A binder for this site on the DUF86 domain-containing protein faces a mixed chemical surface: helices on which aromatic and aliphatic side chains lie among lysines, an arginine, a glutamate and several amides. Covering nonpolar groups is generally favorable, whereas taking water away from their polar neighbors is costly unless they find new partners. Every structure and binding outcome here comes from computation, with nothing measured.

Target sequence: MPISQKLIFRKINFILRDMQRLKPISLLSYNDYRKNYDNEVLSERYLERILMRVIDINYHLLIESNYASPKDYFESFTRLSSDLRIFSYDFGRRIARFSGLRNRLAHEYDEIDENKICKEVKNIFKELPQYLRAVEKFINKSQKQKKLIQ

Starting minibinder, 89 residues: NLSKKEEKEMNYEFEAFAFFHNLRKLLAEGGSAEEYEKLVKKTAEKLDAEDLEELIKEVNEFIKENPEYKEELEFVKKLLEEAKKEKKQ

Backbone model:
């Protein structure tokens, strides 16, 4: 089954919109971050939304490439490296740790440390652009390779 | 805590990705000159001259990979060069 380039592109567009809204918060020092409680609330909401869409992309890519559904969110990241070779093994292992963050945001909301959320917002801007670039490169390369073979 | 250099690099990576993502959308849809100008203006507001020079280098590589859009991309590159010059004043 061919990969739906439009579906993936639309999900990336939504991720970018949420990242744009998160960006001013990502630039704050922790001291400035904590001065307004809204920073914590907005950060947790945007992080959860962003990470769910990233995980949706992972599942979509694997299933449309005719691989079995991942057993959990962590595997959904690592199999982009092992099955689809979208990025290196080392990067795949590193980015897969966001699966733990997503689970904590969904299930352990009241136990998440405000300082940790501030740091995770910065980590999103450190790591996620590389993930998104690799995904877009993958879907574009697959389309061009089909044309060359046909 | 991130250094100023690390923050600048993270900003570039995000803004460059957003720029090319939106550029691909415009190319696929047949964007107008005004839409390309708006994209470049929004991007240039968020980057300094050094980062714009790096973005222009990436546009040069993008042209090689997408020769069917050479005219549109040369126009975009011209806009980026103009924005870079305005930053150096």
């Amino acid at each position: 089954m061919p990969i739906s380039q439009k579906l993936i592109f639309r999900k990336i567009n939504f991720i970018l919109r949420d990242m744009q809204r998160l960006k001013p918060i990502s630039l704050l020092s922790y001291n400035d971050y904590r001065k307004n409680y809204d920073n914590e609330v907005l950060s947790e909401r945007y992080l959860e939304r962003i990470l769910m869409r990233v995980i949706d992309i992972n599942y979509h890519l694997l299933i449309e490439s005719n691989y079995a559904s991942p057993k959990d969110y962590f595997e959904s990241f690592t199999r982009l490296s092992s099955d689809l070779r979208i990025f290196s093994y080392d990067f795949g292992r590193r980015i897969a740790r966001f699966s733990g963050l997503r689970n904590r945001l969904a299930h352990e909301y009241d136990e998440i440390d405000e300082n940790k959320i501030c740091k995770e917002v910065k980590n999103i801007f450190k790591e996620l652009p590389q993930y998104l670039r690799a995904v877009e490169k993958f879907i574009n390369k697959s389309q061009k390779q089909k044309k060359l073979i046909q | 805590n991130l250094s100023k250099k690390e923050e600048k690099e993270m900003n570039y990576e995000f803004e460059a990705f957003a720029f090319f993502h939106n550029l691909r959308k415009l190319l696929a849809e047949g964007g107008s000159a005004e839409e390309y100008e708006k994209l470049v203006k929004k991007t240039a507001e968020k980057l300094d001259a050094e980062d714009l020079e790096e973005l222009i280098k990436e546009v040069n590589e993008f042209i090689k990979e997408n020769p069917e859009y050479k005219e549109e991309l040369e126009f975009v590159k011209k806009l980026l060069e103009e924005a870079k010059k305005e930053k150096k004043q």

The binder meets the target mainly through its first helix, with further contacts from its third helix and loops. Each mutant is compared with the parent, meaning the best design at that point.

Binding-wise, the mutant with serine in place of Glu13 and valine in place of Ala18 is predicted to be improved. Both positions lie in the first helix. Position 13 trades a salt bridge with target Arg133 for contact with target Pro129, and Val18 rests against target Leu16, which alanine only grazed. Elsewhere, binder Asn1 now engages target Ser29 and Tyr30, and binder His21 gains a hydrogen bond to target Asn13. Better nonpolar contact may contribute, but neither change can be credited alone. Both are carried forward.

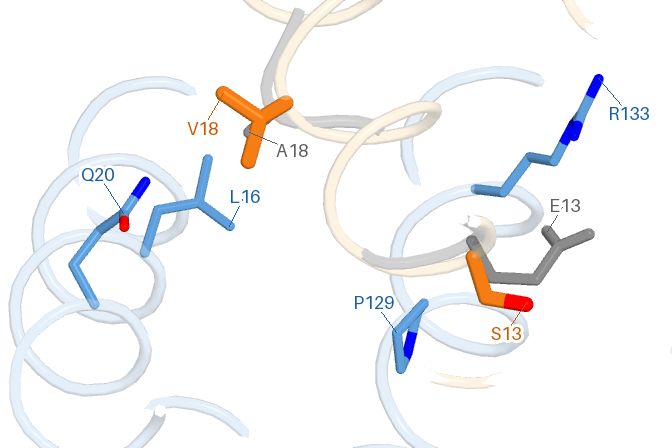
Serine in place of Glu13 and valine in place of Ala18, with old side chains gray, new ones orange, and target Leu16, Gln20, Pro129 and Arg133 blue. Throughout, dashed lines are the polar contacts of just the one model drawn; the text goes by what most predictions agree on, which may be fewer bonds.

With tryptophan in place of Asn1 and glutamate in place of Asn11, the modelled interaction is undermined. At the binder's N-terminus, Asn1 lay against target Ser29 and hydrogen-bonded to the backbone of Tyr30, whereas tryptophan only brushes the surface. In the first helix, Glu11 touches target Leu27 but lacks the asparagine's hydrogen bond to target Lys23. Either polar loss could matter, and the parent is retained.

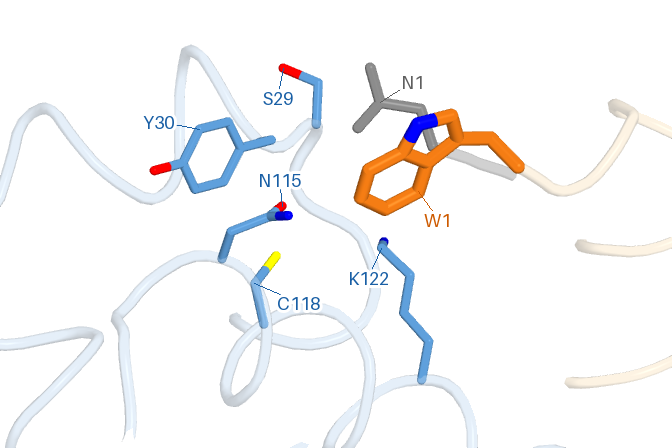
Tryptophan in place of Asn1, shown with target Ser29, Tyr30 and Lys122.

Consider tryptophan in place of Phe14 and leucine in place of His21, both in the first helix. Relative to the parent, predicted affinity is sharply lowered. In the parent, Phe14 sits among target Met19, Gln20, Lys23 and Phe125, while His21 contacts target Phe9, Ile12 and Leu16 and hydrogen-bonds to Asn13 and Glu136. The mutant cannot be placed reliably on the target. Tryptophan may be too large, and leucine cannot supply those hydrogen bonds, but the effects are not separated.

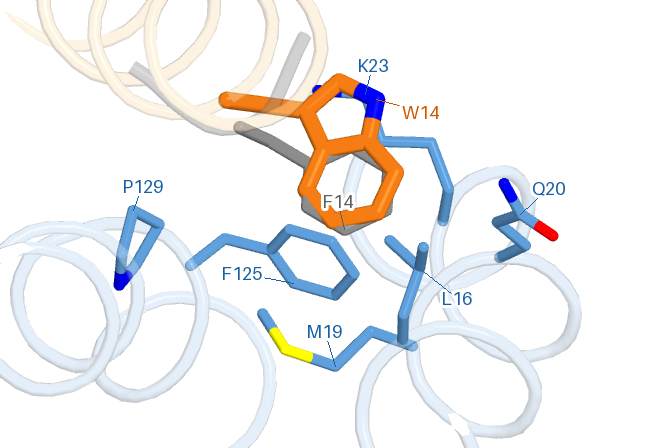
Tryptophan in place of Phe14, shown with target Met19, Gln20, Lys23 and Phe125.

Tyrosine in place of Phe14 gives a binder predicted to be on par with the parent. The ring still meets target Met19, Lys23 and Phe125, though no longer Gln20, and binder Glu65 gains a salt bridge with target Lys137. The site appears to tolerate a hydroxyl when the ring shape is preserved. Phenylalanine stays.

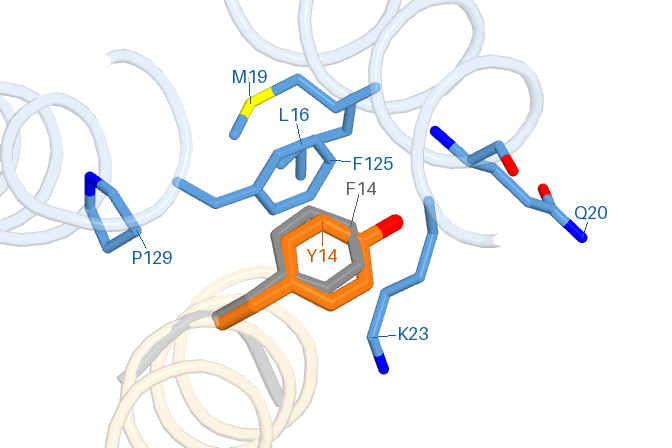
Tyrosine in place of Phe14, with target Met19, Gln20, Lys23 and Phe125.

For leucine in place of Phe14 and serine in place of His21, computed binding is far down, and no dependable bound arrangement emerges. Both rings give way to smaller side chains, which plausibly leaves the surfaces around target Phe125 and Phe9 poorly covered. The share due to each change is unknown.

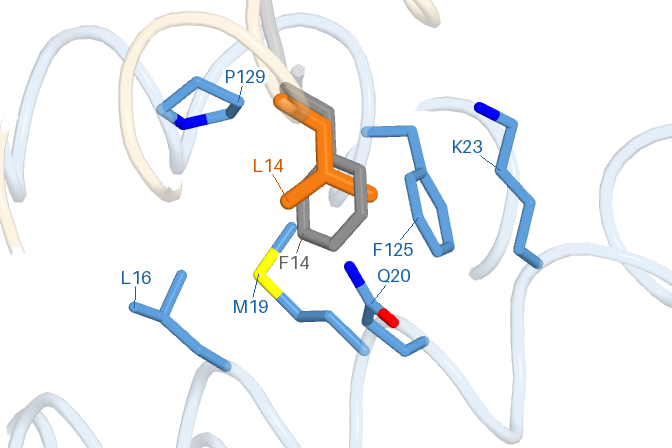
Leucine in place of Phe14, with target Leu16, Met19, Lys23 and Phe125.

Here tyrosine in place of Val18 and threonine in place of His21 are examined. Predicted binding is greatly diminished, and the binder's position on the target becomes uncertain. Tyrosine may crowd target Leu16, where valine fitted, and threonine is probably too short to span target Asn13 and Glu136 as histidine did. Neither change is kept.

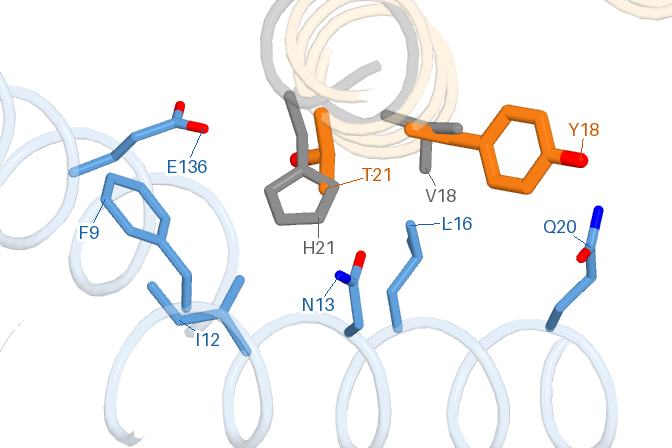
Tyrosine in place of Val18 and threonine in place of His21, with target Phe9, Asn13, Leu16 and Glu136.

In predicted binding, the mutant with alanine in place of Phe17 is improved. This first-helix phenylalanine touched target Ile12, Leu16, Leu132, Arg133 and Glu136, whereas alanine meets only Pro129 and Arg133. Binder Phe20 now reaches target Arg133, and binder Arg24 settles against target Phe9 and Glu136, although binder Val18 leaves target Leu16. One inference is that the ring, despite its contacts, kept neighboring side chains from seating well. This mutant becomes the parent.

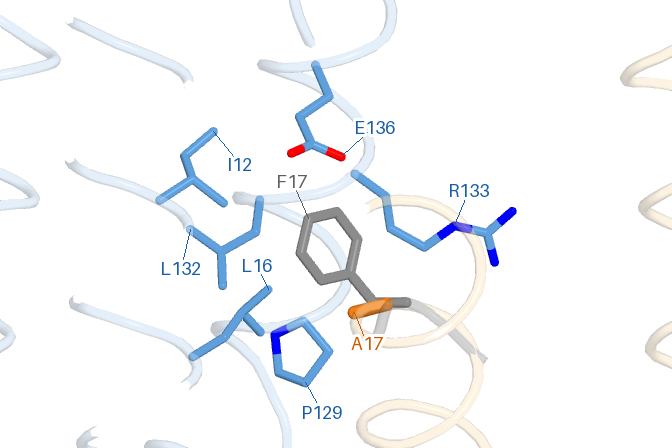
Alanine in place of Phe17, with target Ile12, Leu16, Pro129, Leu132, Arg133 and Glu136.

Due to glutamate in place of His21, the modelled interaction is severely undermined. Glutamate retains contact with target Leu16 but loses Phe9, Ile12 and the hydrogen bonds to Asn13 and Glu136. It also brings a negative charge close to target Glu136, which is probably repulsive, and binder Lys25 parts from target Phe9. This single change isolates the importance of His21.

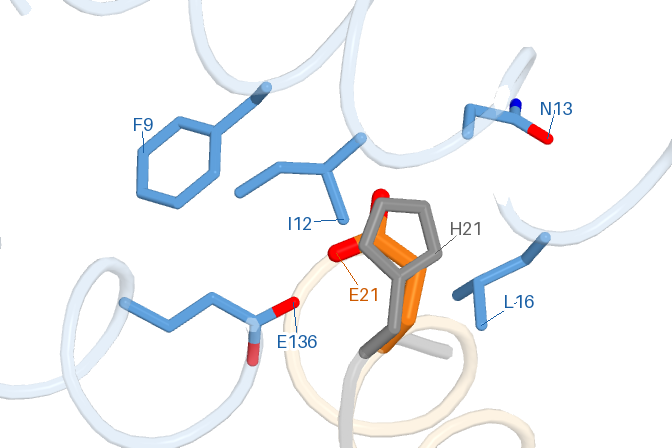
Glutamate in place of His21, with target Phe9, Ile12, Asn13, Leu16 and Glu136.

Consider lysine in place of His21. Relative to the parent, expected affinity is greatly lowered. Lysine hydrogen-bonds to target Asn13 and touches Leu16, but the contacts with Phe9, Ile12 and Glu136 disappear. Binder Lys25 again loses target Phe9, while binder Met10 gains target Lys122. Since both charges fare badly, the site seems to favor histidine's combination of a compact ring and hydrogen-bonding nitrogens.

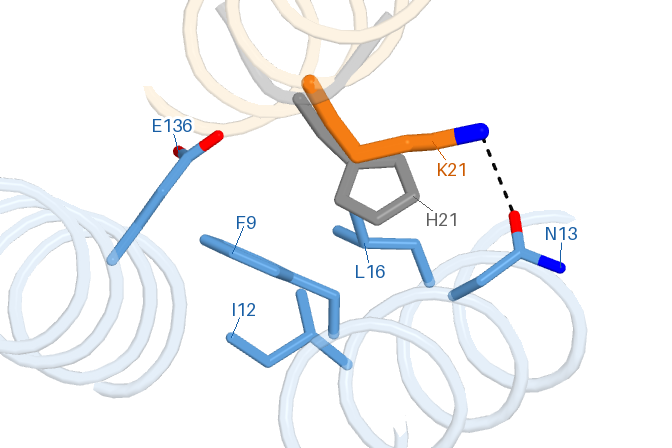
Lysine in place of His21, with target Phe9, Ile12, Asn13, Leu16 and Glu136.

Tryptophan in place of Ser13 with tyrosine in place of Glu65 is predicted to make a poorer binder than the parent. Trp13 keeps the contact with target Pro129 and adds Lys126. In the third helix, Tyr65 preserves a backbone hydrogen bond to target Lys144 but forfeits the salt bridge with Lys137. Bulk at one position or lost charge at the other could be responsible, and both changes are dropped.

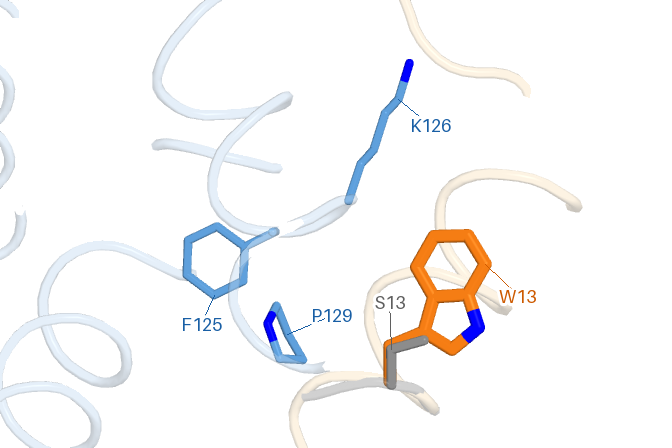
Tryptophan in place of Ser13, with target Phe125, Lys126 and Pro129.

For serine in place of Glu15 and glutamine in place of Asn66, computed binding is essentially flat. The first-helix salt bridge to target Lys23 is lost, as are the hydrogen bonds from loop residue 66 to target Asn140 and Lys144. These pairings may yield little net benefit because water competes for the same groups. The parent stands.

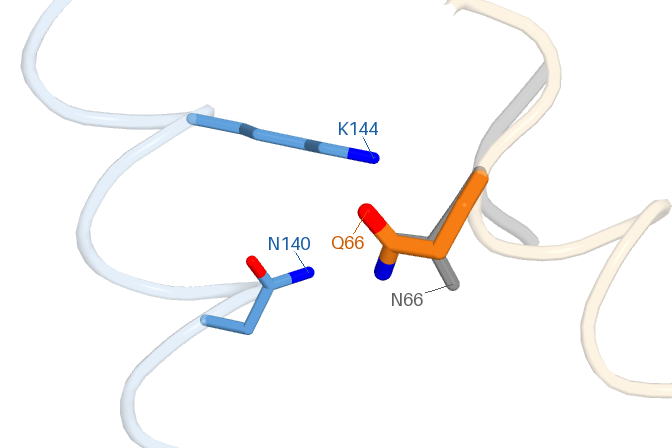
Glutamine in place of Asn66, with target Asn140 and Lys144.

Here tyrosine in place of Met10 is examined. Predicted binding is largely unaffected by it. Both side chains extend from the first helix to target Phe125 and Lys126, suggesting that a flexible thioether and an aromatic ring cover this patch comparably. Methionine is retained.

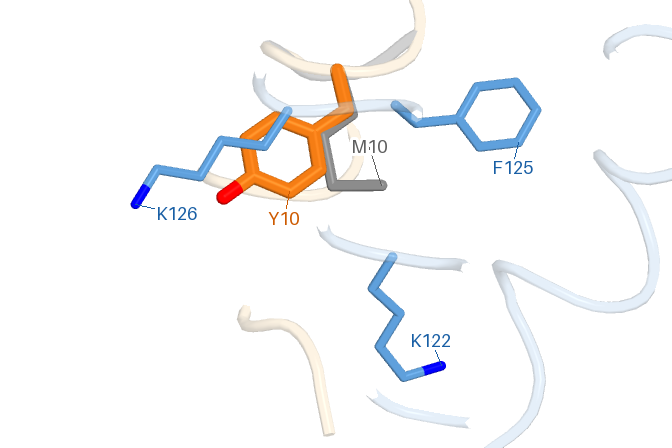
Tyrosine in place of Met10, with target Lys122, Phe125 and Lys126.

Binding-wise, the mutant with lysine in place of Glu54 is predicted to be about unchanged. This third-helix position makes no consistent contact with the target before or after, which probably explains why reversing its charge matters so little. The change is not adopted.

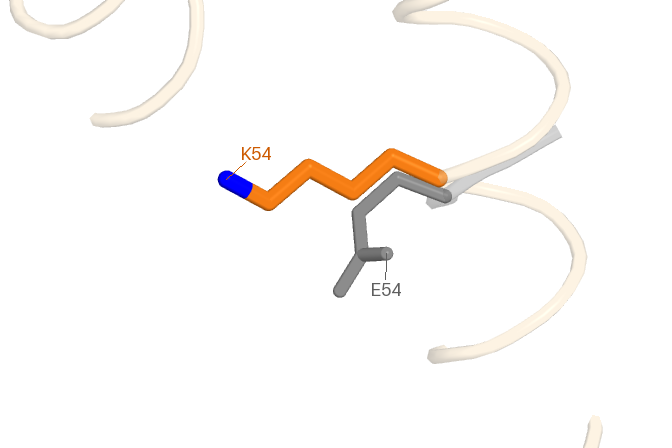
Lysine in place of Glu54, with no target residue near enough to be drawn.

With leucine in place of Asn66, the modelled interaction is about as strong as before. Leucine only skims target Asn140 and Lys144, to which asparagine hydrogen-bonded, and binder Glu65 loses its salt bridge with target Lys137. The polar contacts of this loop again appear dispensable, and the parent remains.

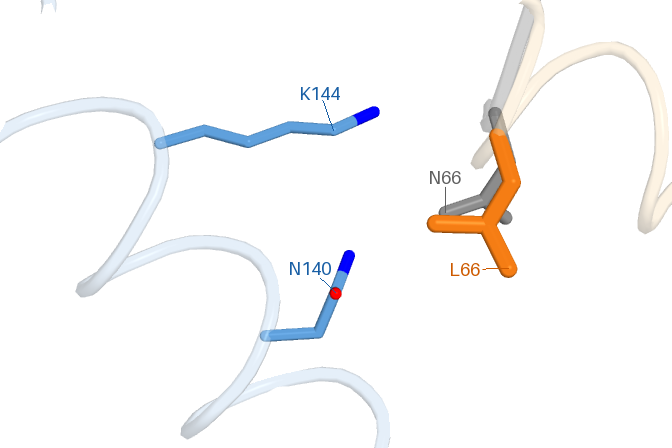
Leucine in place of Asn66, with target Asn140 and Lys144.

Consider alanine in place of Ser13 together with lysine in place of Glu54. Predicted affinity is neither appreciably raised nor lowered. Alanine meets target Pro129 as serine does, and position 54 still has no stable partner on the target. The serine hydroxyl therefore seems unnecessary, though neither change is carried forward.

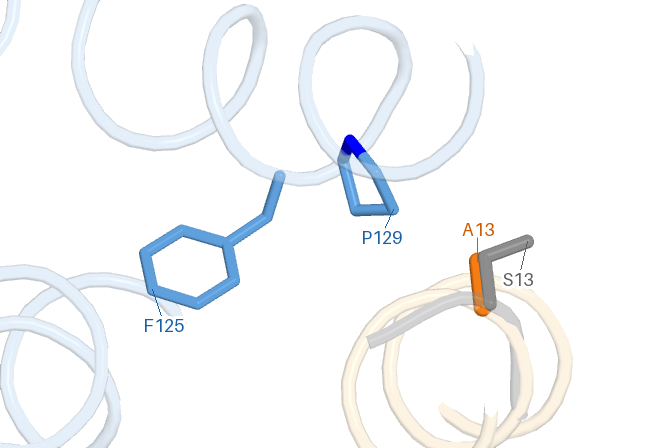
Alanine in place of Ser13, with target Phe125 and Pro129.

Leucine in place of Lys25 is expected to bind on par with the parent. Either first-helix side chain lies against target Phe9. Lysine's methylene groups probably already supply the nonpolar surface that leucine offers, and lysine stays.

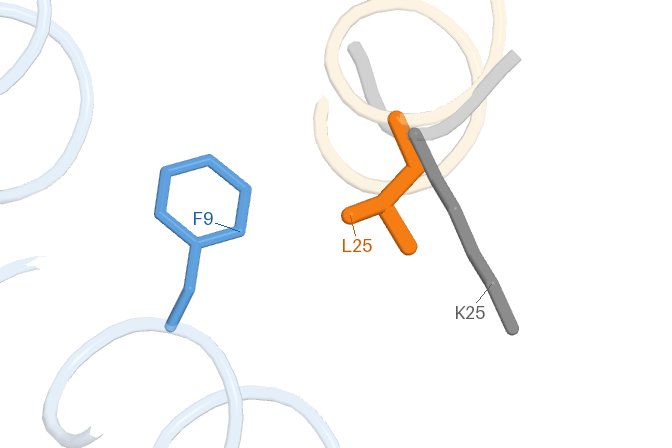
Leucine in place of Lys25, with target Phe9.

For isoleucine in place of Phe14 and glycine in place of Ala17, computed binding is steeply down. In the parent, Phe14 contacts target Leu16, Met19, Gln20, Lys23 and Phe125, and Ala17 meets target Pro129 and Arg133. The mutant has no trustworthy placement to compare. Branched isoleucine may fit the ring's site poorly, and glycine may loosen the helix, but neither explanation is tested alone.

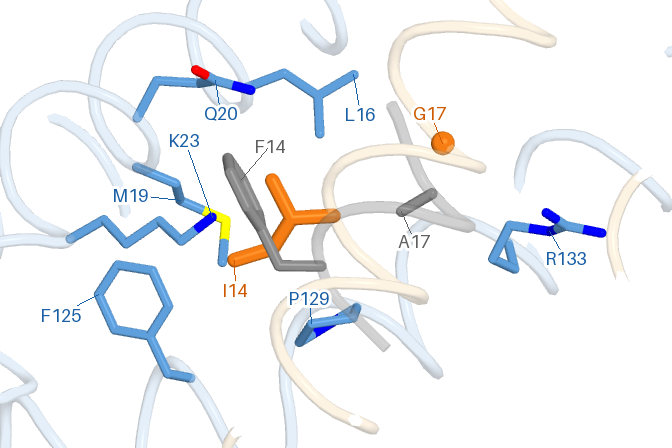
Isoleucine in place of Phe14 and glycine in place of Ala17, with target Met19, Lys23, Phe125, Pro129 and Arg133.

The best design overall carries serine in place of Glu13, alanine in place of Phe17 and valine in place of Ala18. It is predicted to bind far better than the starting design, and its interface is modelled with confidence.

Final sequence: NLSKKEEKEMNYSFEAAVFFHNLRKLLAEGGSAEEYEKLVKKTAEKLDAEDLEELIKEVNEFIKENPEYKEELEFVKKLLEEAKKEKKQ

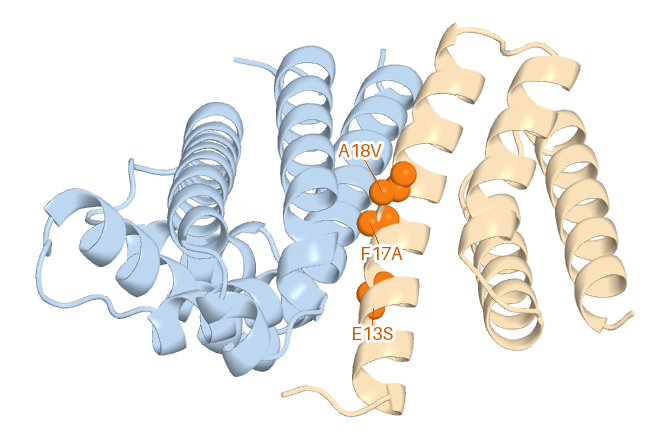
The whole final complex, with the target pale blue, the binder pale orange and side chains that differ from the start as orange spheres.

Against this target, the predictions favor a binder helix with rings at positions 14 and 21 and a small side chain at 17 between them. His21 has the most direct support: it covers target Phe9, Ile12 and Leu16 while hydrogen-bonding to Asn13 and Glu136, and every mutant lacking it fares much worse. Position 14 accepts phenylalanine or tyrosine against target Met19, Lys23 and Phe125. Tryptophan, leucine and isoleucine there accompany large predicted losses, though always alongside another change. Alanine is favored over phenylalanine at 17, while glycine appears only in a much poorer double mutant. Serine or alanine suits position 13, facing target Pro129, and Val18 is compatible, although its own contribution is unresolved.

The predictions are more permissive at binder positions 10, 15, 25, 54 and 66, where the changes tried make little difference. They argue chiefly against replacing His21, whether with a positive or a negative side chain. Less firmly, because the changes come in pairs, they discourage giving up the hydrogen bonds of binder Asn1 and Asn11, or combining a bulky residue at 13 with the loss of Glu65.